How does a small protein cover a patch of exposed hydrocarbon while satisfying the polar groups around it? That is the problem posed by this site on an anti-sigma factor antagonist from Nocardia, where helices display leucines, a valine and a proline beside hydroxyl groups and charged side chains. The binder is a 63-residue minibinder. Nothing here is measured: every structure and every effect on binding is a model's prediction.

Target: MSSESAPRALEVEVRSAEGTVVVTVHGEIDMASAPRLQSALDEALRDTPAAVVVDMSNVGFLGSAGLSVLLAASEATGSGGLRVVPSDAARRPIEVTALDRLLTVCDSVEAALAVDETQAPS

Starting binder: SNPGSLAAKAIILSLKKARATETKDDYLIKKDLLMDLYGKFSDAERAEVDSTVAVYDEKYKNQ

Predicted structure:
Amino acid sequence: MSSESAPRALEVEVRSAEGTVVVTVHGEIDMASAPRLQSALDEALRDTPAAVVVDMSNVGFLGSAGLSVLLAASEATGSGGLRVVPSDAARRPIEVTALDRLLTVCDSVEAALAVDETQAPS
Amino acid sequence: SNPGSLAAKAIILSLKKARATETKDDYLIKKDLLMDLYGKFSDAERAEVDSTVAVYDEKYKNQ
Repeated sequence: MSSESAPRALEVEVRSAEGTVVVTVHGEIDMASAPRLQSALDEALRDTPAAVVVDMSNVGFLGSAGLSVLLAASEATGSGGLRVVPSDAARRPIEVTALDRLLTVCDSVEAALAVDETQAPS
Repeated sequence: SNPGSLAAKAIILSLKKARATETKDDYLIKKDLLMDLYGKFSDAERAEVDSTVAVYDEKYKNQ
């Protein structure tokens, strides 16, 4: 993360955990940065994971271009396959657009990962 | 149906049910998303979006 206010400073990390891919996002998701999120989600979906978690807990802004990217990813994963963890700033546009009825919104990455695992004790 | 069509339906319903405290900024978030998805809509969906945007552009024009 840059220490100065660099424009379009979006950081995206992708990791895999047992059939689930976690895409962690830092920064602002706007028209300029949304393509980087799209590319990360395309990569996350390449191996047809059971679920994708988009961790936006450190996202400072989520614009309509980012919402469009999330919807496209939701279509690609099917019902319950895309899970999002919003920051306070990201939660408002999700709620205003009623996307909280279409996306699986979780309070934490742990909660998002546990959606499947309550049915699979070790 | 697909998530884009479901999103459009949900947004349109939310505009019709908006509380009196909904601002122009809230409306513009909804409109921007509808317009971002517009190219993927069917002709029927586009017609519904067009008529909805016309109504709510008028509602919020003076805010």

At the start, the binder's second helix lays L33 against target L67, S68, T97 and L99. On one side, binder D26, I29 and K30 gather around target V96, and on the other, binder D36 and L37 meet target S64 and L71. The binder's first helix contributes L6 and I11, and the preceding loop adds P3. Each trial makes one or more swaps in the current lead, which is initially this design.

Trial 1 is L6I+I11T, in the first helix, where L6 rests on target L102 and I11 on target T97. The variant is predicted to lose affinity. I6 still reaches L102, and T11 hydrogen bonds to the backbone of T97. That bond may not repay the loss of nonpolar contact, though neither swap is tested alone. The starting design stays the lead.

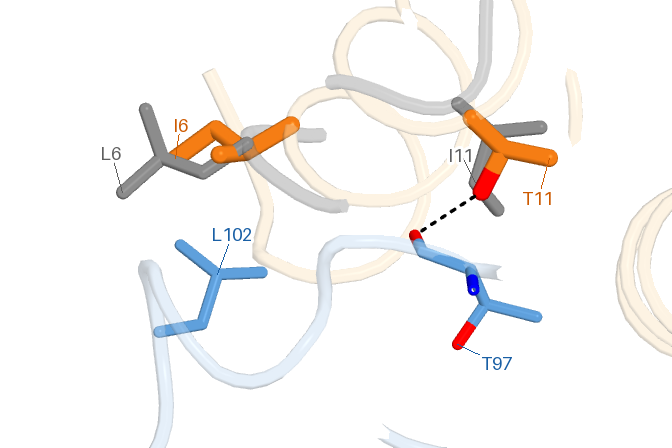
L6I+I11T, with old side chains in gray, new ones in orange, and target T97 and L102 in blue. In every panel, a dashed line is a polar contact in that particular model; only those that persist from model to model count as bonds in the text.

Trial 2 is A10L+I11A+D26E. Binder A10 grazes target A98, I11 lies on T97, and D26 forms a salt bridge with R92 while touching V96. Carrying these swaps, the binder is expected to bind worse than the current lead. L10 reaches target L71, A98, L99 and L102, A11 has no lasting contact, and E26 keeps both partners. The binder shifts, however, and its L33 leaves target L99, so the added bulk may gain contacts at the expense of existing ones.

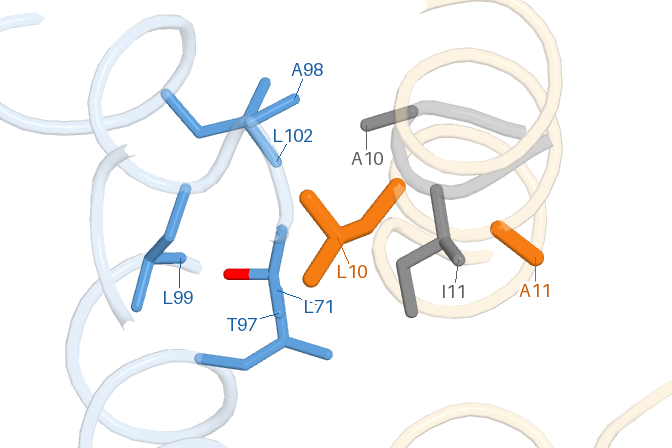
A10L+I11A near target L71, T97, A98, L99 and L102, with the old binder overlaid on the new pose.

Trial 3 is L6F+A7F+L33Q. Binder L6 touches target L102, A7 brushes L71, L99 and L102, and L33 sits among L67, S68, T97 and L99. With these swaps in place, predicted engagement of the target is far worse. No reliable bound arrangement emerges. A polar amide among leucines is a plausible cause, but so is crowding by the new aromatic rings.

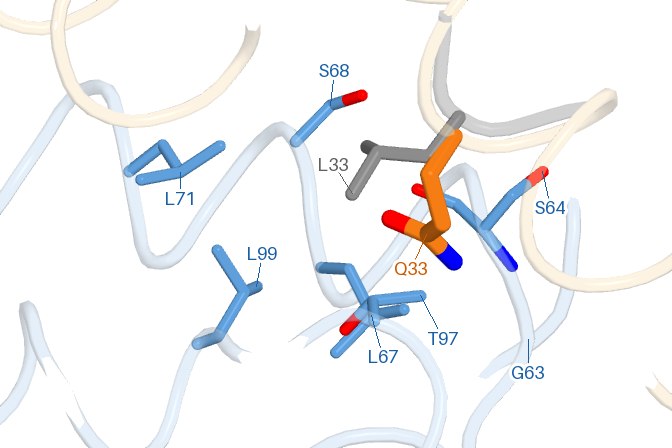
L33Q among target L67, S68, T97 and L99, with the variant overlaid on the earlier pose.

Trial 4 is K30S+D32L, in the second helix. K30 leans on target V96, while D32 only skims target S64. These swaps undermine the modelled interaction. S30 makes only faint contact with target V96 and T97, and L32 still just skims S64. The lysine's methylene groups probably provide packing that serine cannot, and the leucine finds little to cover.

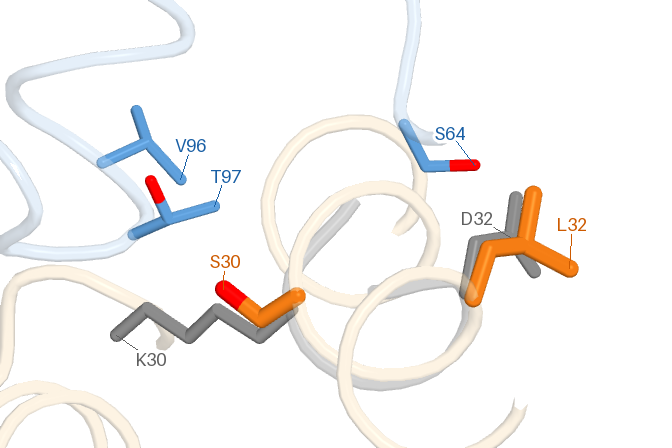
K30S+D32L beside target S64, V96 and T97.

Trial 5 is L37G, at a second-helix leucine that lies against target L71. With it introduced, computed affinity falls sharply. G37 holds no stable contact and the binder moves, separating its I29 from target P93 and its L33 from target L99, and breaking D36's hydrogen bond to target S64. Glycine both removes a nonpolar side chain and tends to loosen a helix, which may explain why the effects spread.

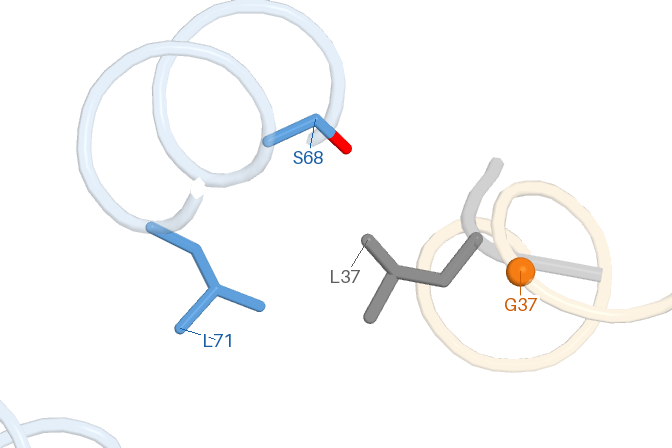
L37G beside target S68 and L71.

Trial 6 is N2H+A7L. Loop residue N2 grazes target E75, and A7 lightly meets target L71, L99 and L102. The variant is predicted to lose affinity. H2 finds no regular partner, while L7 settles on target S64 and L67 in a shifted pose. Binder L6 leaves target L102 and binder L33 leaves target T97, suggesting that a leucine fits at position 7 only if the binder moves.

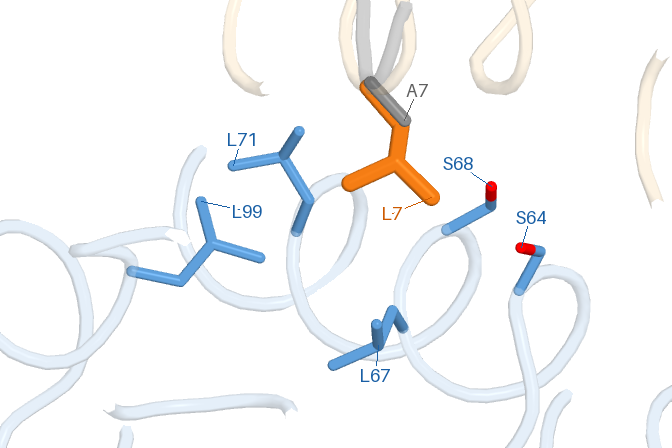
A7L near target S64, L67, L71 and L99, with the old binder overlaid on the new pose.

Trial 7 is P3A+I29L+K30E. Binder P3 rests on target E75, I29 on P93 and V96, and K30 on V96. Carrying these swaps, the binder is expected to bind far worse. It cannot be placed on the target with confidence. Changing the shape and charge of neighbours that share V96 could be responsible, but no single swap can be blamed.

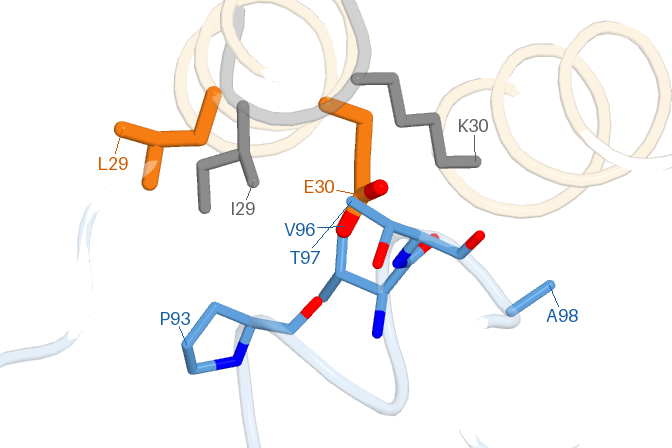
I29L+K30E near target P93, V96, T97 and A98, with the variant overlaid on the earlier pose.

Trial 8 is L6V+I11K, at the residues touching target L102 and T97, respectively. With this pair in place, modelled engagement is far worse than with the current lead. V6 loses steady contact, and K11 takes up L102 as the binder shifts. Binder L33 also leaves target L99, and D36 loses its bond to the backbone of target A65. Changes in the first helix thus seem able to unseat the second.

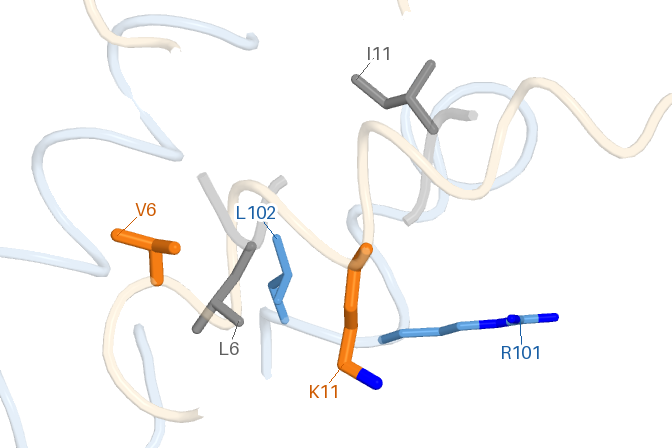
L6V+I11K near target R101 and L102, with the old binder overlaid on the new pose.

Trial 9 is L6W+A7N. Binder L6 lies on target L102, and A7 is just within reach of L71, L99 and L102. The swaps undermine the predicted interaction. Both new residues contact target L71, and N7 also meets L102, but binder P3, I11 and L33 let go of target E75, T97 and L99, respectively. Those losses, and an amide set against leucines, may outweigh the new packing.

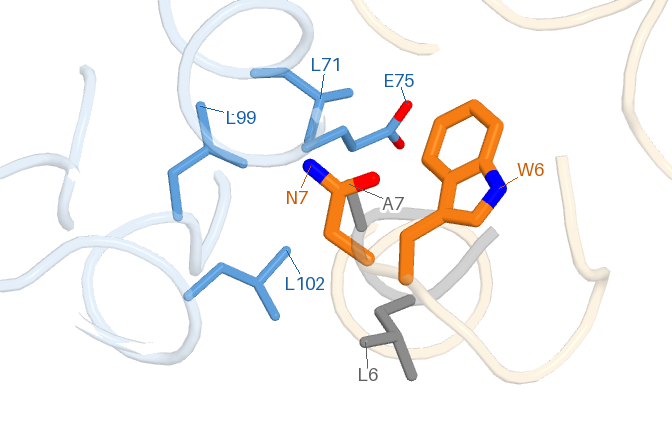
L6W+A7N beside target L71, E75, L99 and L102.

Trial 10 is K30A, at the lysine resting on target V96. With it introduced, computed affinity falls. A30 only brushes target V96 and T97. Binder A10 and S14 gain contacts, while D36 loses its packing on target S64 and its bond to A65. This single swap supports the inference that position 30 needs enough side chain to reach the target.

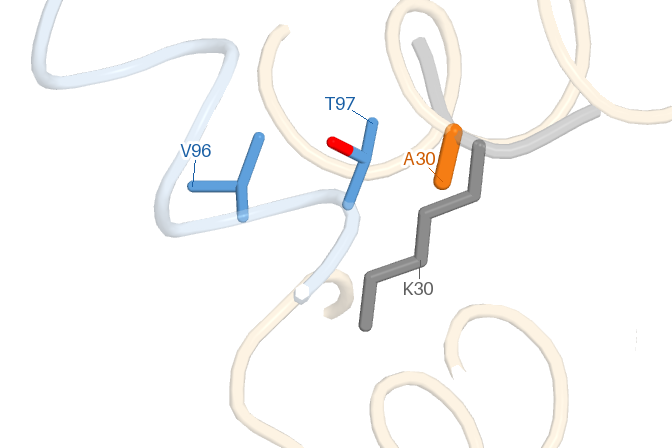
K30A beside target V96 and T97.

Trial 11 is D36T. In the second helix, D36 touches and hydrogen bonds to target S64, and also bonds to the backbone of target A65. The variant is predicted to gain a great deal of affinity, and becomes the current lead. T36 keeps both interactions with S64 but gives up A65. Binder L33 now also reaches S64, and L37 adds target S68. Threonine probably suits this border of a nonpolar patch because it can hydrogen bond without the cost of stripping water from a charge.

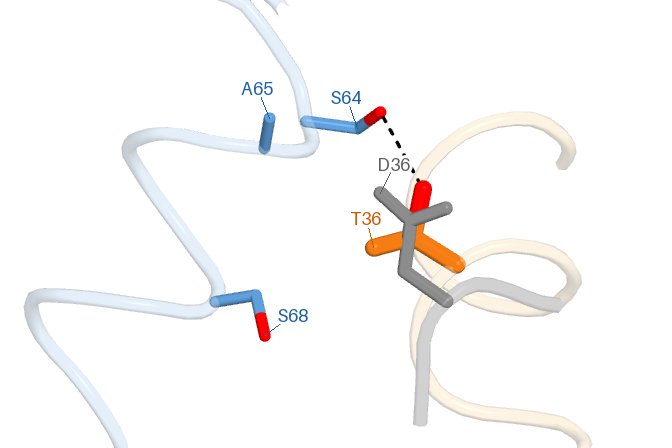
D36T beside target S64, A65 and S68.

Trial 12 adds P3E+L37F to the D36T design. P3 touches target E75, and L37 spans target S68 and L71. Carrying this pair, the binder is expected to bind far worse than the current lead. There is no dependable complex to inspect. Repulsion between E3 and target E75 is one possible reason, and a poor fit of the phenyl ring is another.

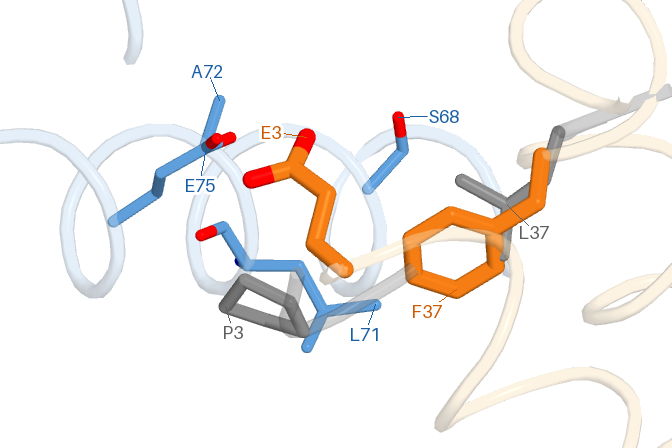
P3E+L37F near target S68, L71, A72 and E75, with the variant overlaid on the earlier pose.

Trial 13 is A10Q+I29M+L33F. Binder A10 grazes target A98, I29 covers P93 and V96, and L33 contacts S64, L67, T97 and L99. With these swaps in place, predicted engagement is far worse. Q10 hydrogen bonds to target R101, M29 keeps the isoleucine's partners, and F33 lies on target L67, S68, T97 and L99. Yet binder T36 loses its bond to S64 and L37 loses S68. The ring may be propping up that end of the helix, although its effect is not isolated.

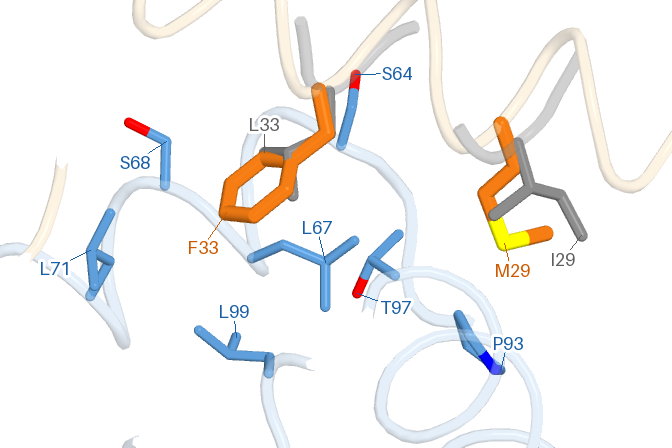
I29M+L33F among target S64, L67, S68, P93, T97 and L99.

Trial 14 is L33W alone, replacing the leucine that sits on target S64, L67, T97 and L99. The swap severely undermines the modelled interaction. W33 contacts target L67, S68, L71 and T97, while binder L37 loses S68 and L71 and binder L6 loses target L102. The indole appears too large for this position, taking over surface that L37 otherwise covers.

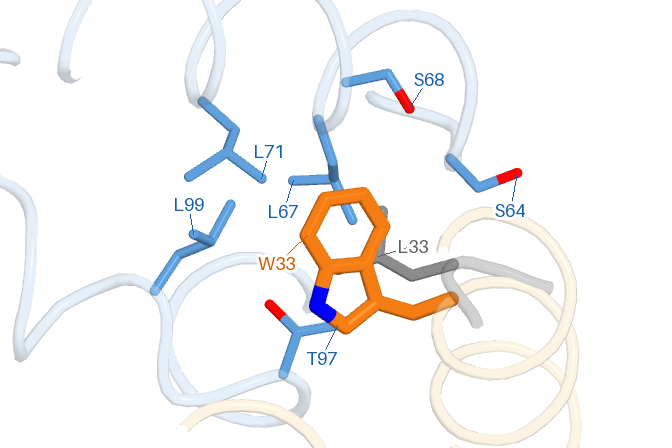
W33 from the L33W swap among target S64, L67, S68, L71, T97 and L99.

Trial 15 is N2P+K30N. N2 skims target E75, and K30 rests on target V96. With the pair introduced, computed affinity rises, and both swaps join D36T in the current lead. P2 has no lasting contact, but N30 hydrogen bonds to the backbone of V96 and lies against target T97. The pose shifts, bringing binder L6 onto target S74 and E75, while binder P3, I11 and L33 release E75, T97 and S64, respectively. An amide that satisfies a backbone group is a plausible source of the gain, though the proline may contribute by stiffening the loop.

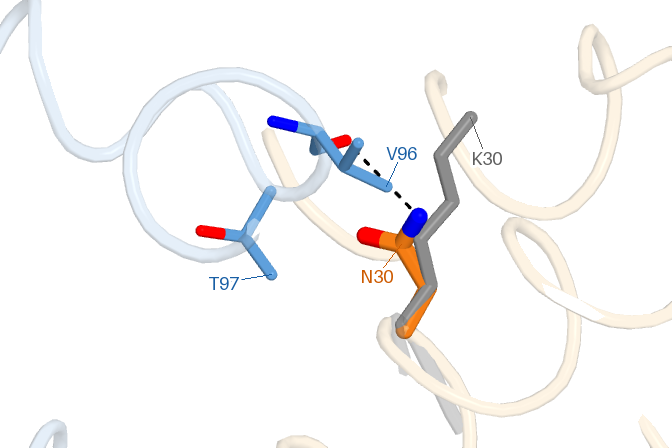
K30N beside target V96 and T97.

Trial 16 is D26E, at the second-helix aspartate that pairs with target R92 and touches V96. The variant is predicted to lose a great deal of affinity relative to the current lead. E26 retains both interactions, binder D25 gains a salt bridge to R92, and binder K17 comes off V96. These contacts do not readily explain so large a loss.

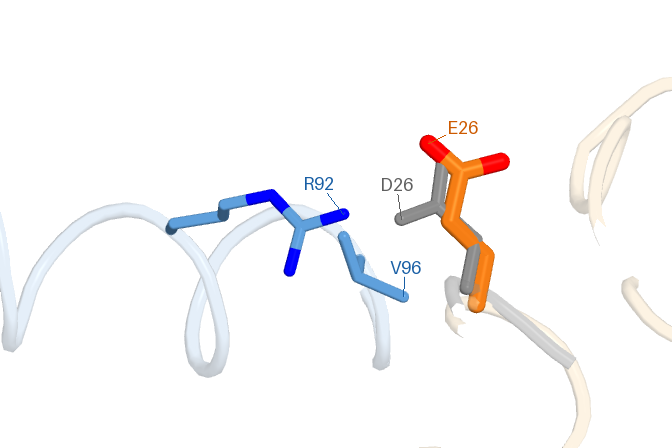
D26E beside target R92 and V96.

Trial 17 is I29E+L33F. I29 covers target P93 and V96, and L33 covers target L67, T97 and L99. Carrying these swaps, the binder is expected to bind far worse. Its position on the target becomes uncertain. A carboxylate probably suits the proline and valine surface poorly, and the result is consistent with the earlier aromatic swaps at position 33.

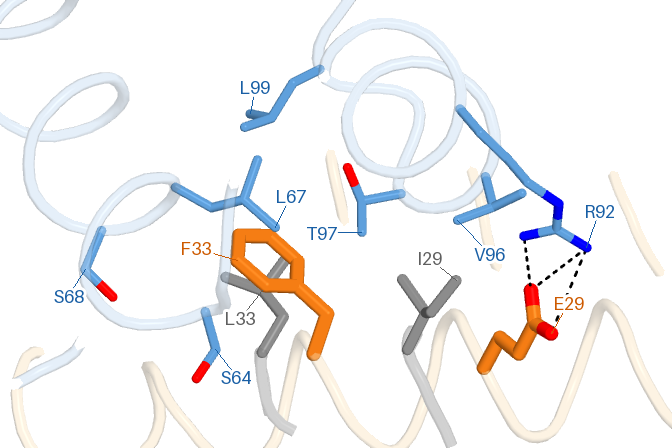
I29E+L33F near target L67, R92, V96, T97 and L99.

Trial 18 is D26E+N30A+D32S. Binder D26 pairs with target R92 and touches V96, N30 bonds to the V96 backbone and touches T97, and D32 bonds through its own backbone to target S64. With these swaps in place, modelled engagement is far worse. E26 keeps only V96, A30 merely grazes T97, and S32 hydrogen bonds to S64. The binder shifts, pulling its L6 off target S74 and E75. Losing the asparagine's bond may matter, but D26E alone is already costly in this lead.

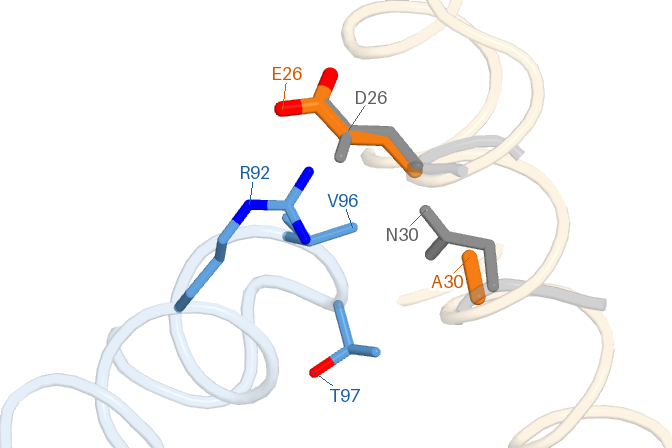
D26E+N30A beside target R92, V96 and T97.

Trial 19 is I11M+T21S+D26E. Neither I11 in the first helix nor T21 in a loop holds a steady target contact, while D26 engages target R92 and V96. These swaps reinforce the predicted interaction, and all three are carried forward. M11 and S21 still have no regular target partner. E26 keeps V96, binder D25 takes over the salt bridge to R92, and binder K17 gains target T97. Since D26E alone does far worse, one or both companion swaps seem to change how it is accommodated, perhaps by adjusting how the binder's helices sit together.

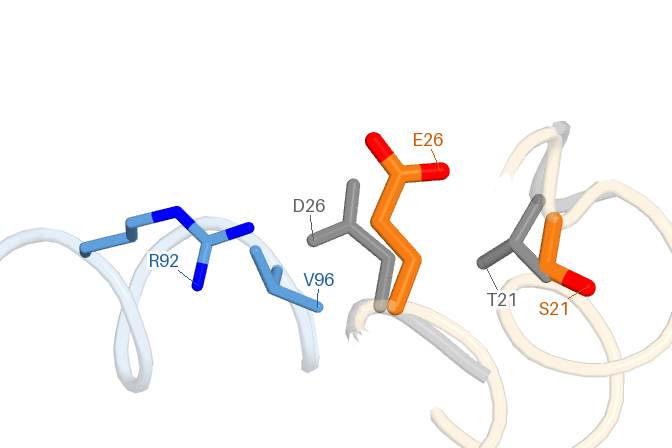
T21S+D26E with target R92 and V96.

The best design overall is this one, N2P+I11M+T21S+D26E+K30N+D36T. It is predicted to bind far better than the starting design, and its interface is modelled with confidence.

Final binder: SPPGSLAAKAMILSLKKARASETKDEYLINKDLLMTLYGKFSDAERAEVDSTVAVYDEKYKNQ

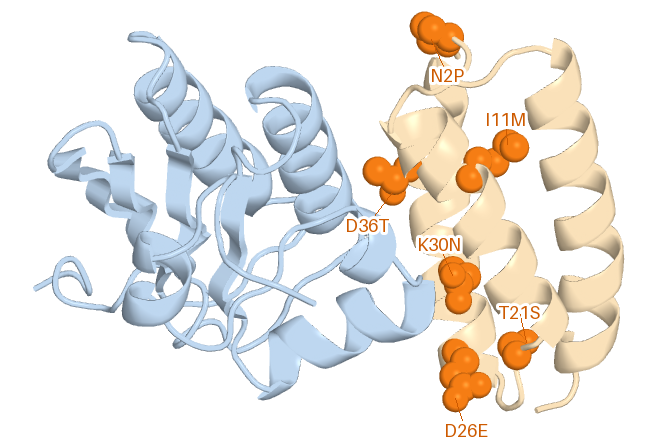
The whole final complex, with the target in pale blue, the binder in pale orange, and side chains that differ from the start as orange spheres.

The predictions favor an interface carried by aliphatic side chains on the binder's second helix: I29 on target P93 and V96, L33 on target L67, T97 and L99, and L37 by target S68. Beside these, they favor compact, neutral hydrogen bonders. T36 against target S64 is the clearest case, since it gives a large predicted gain by itself. N30 against the backbone of target V96 fits the same idea, although it arrives with a second swap.

Around that core, the favored design places binder L6 on target S74 and E75, K9 on L102, L13 on A98, R101 and L102, and K17 along V96 to A98. An acidic binder residue, finally D25, pairs with target R92. Glutamate at binder position 26 is favored only in the company of I11M+T21S.

The predictions argue most directly against tryptophan at binder position 33, glycine at 37 and alanine at 30. Less directly, because the swaps come in combinations, they disfavor phenylalanine or glutamine at 33, phenylalanine at 37, acids at 29 or 30, and larger side chains at 7 or 10. Many of these variants make new contacts and still lose predicted affinity, so the swaps to prefer are those that satisfy the target's polar groups while leaving the binder's aliphatic core seated.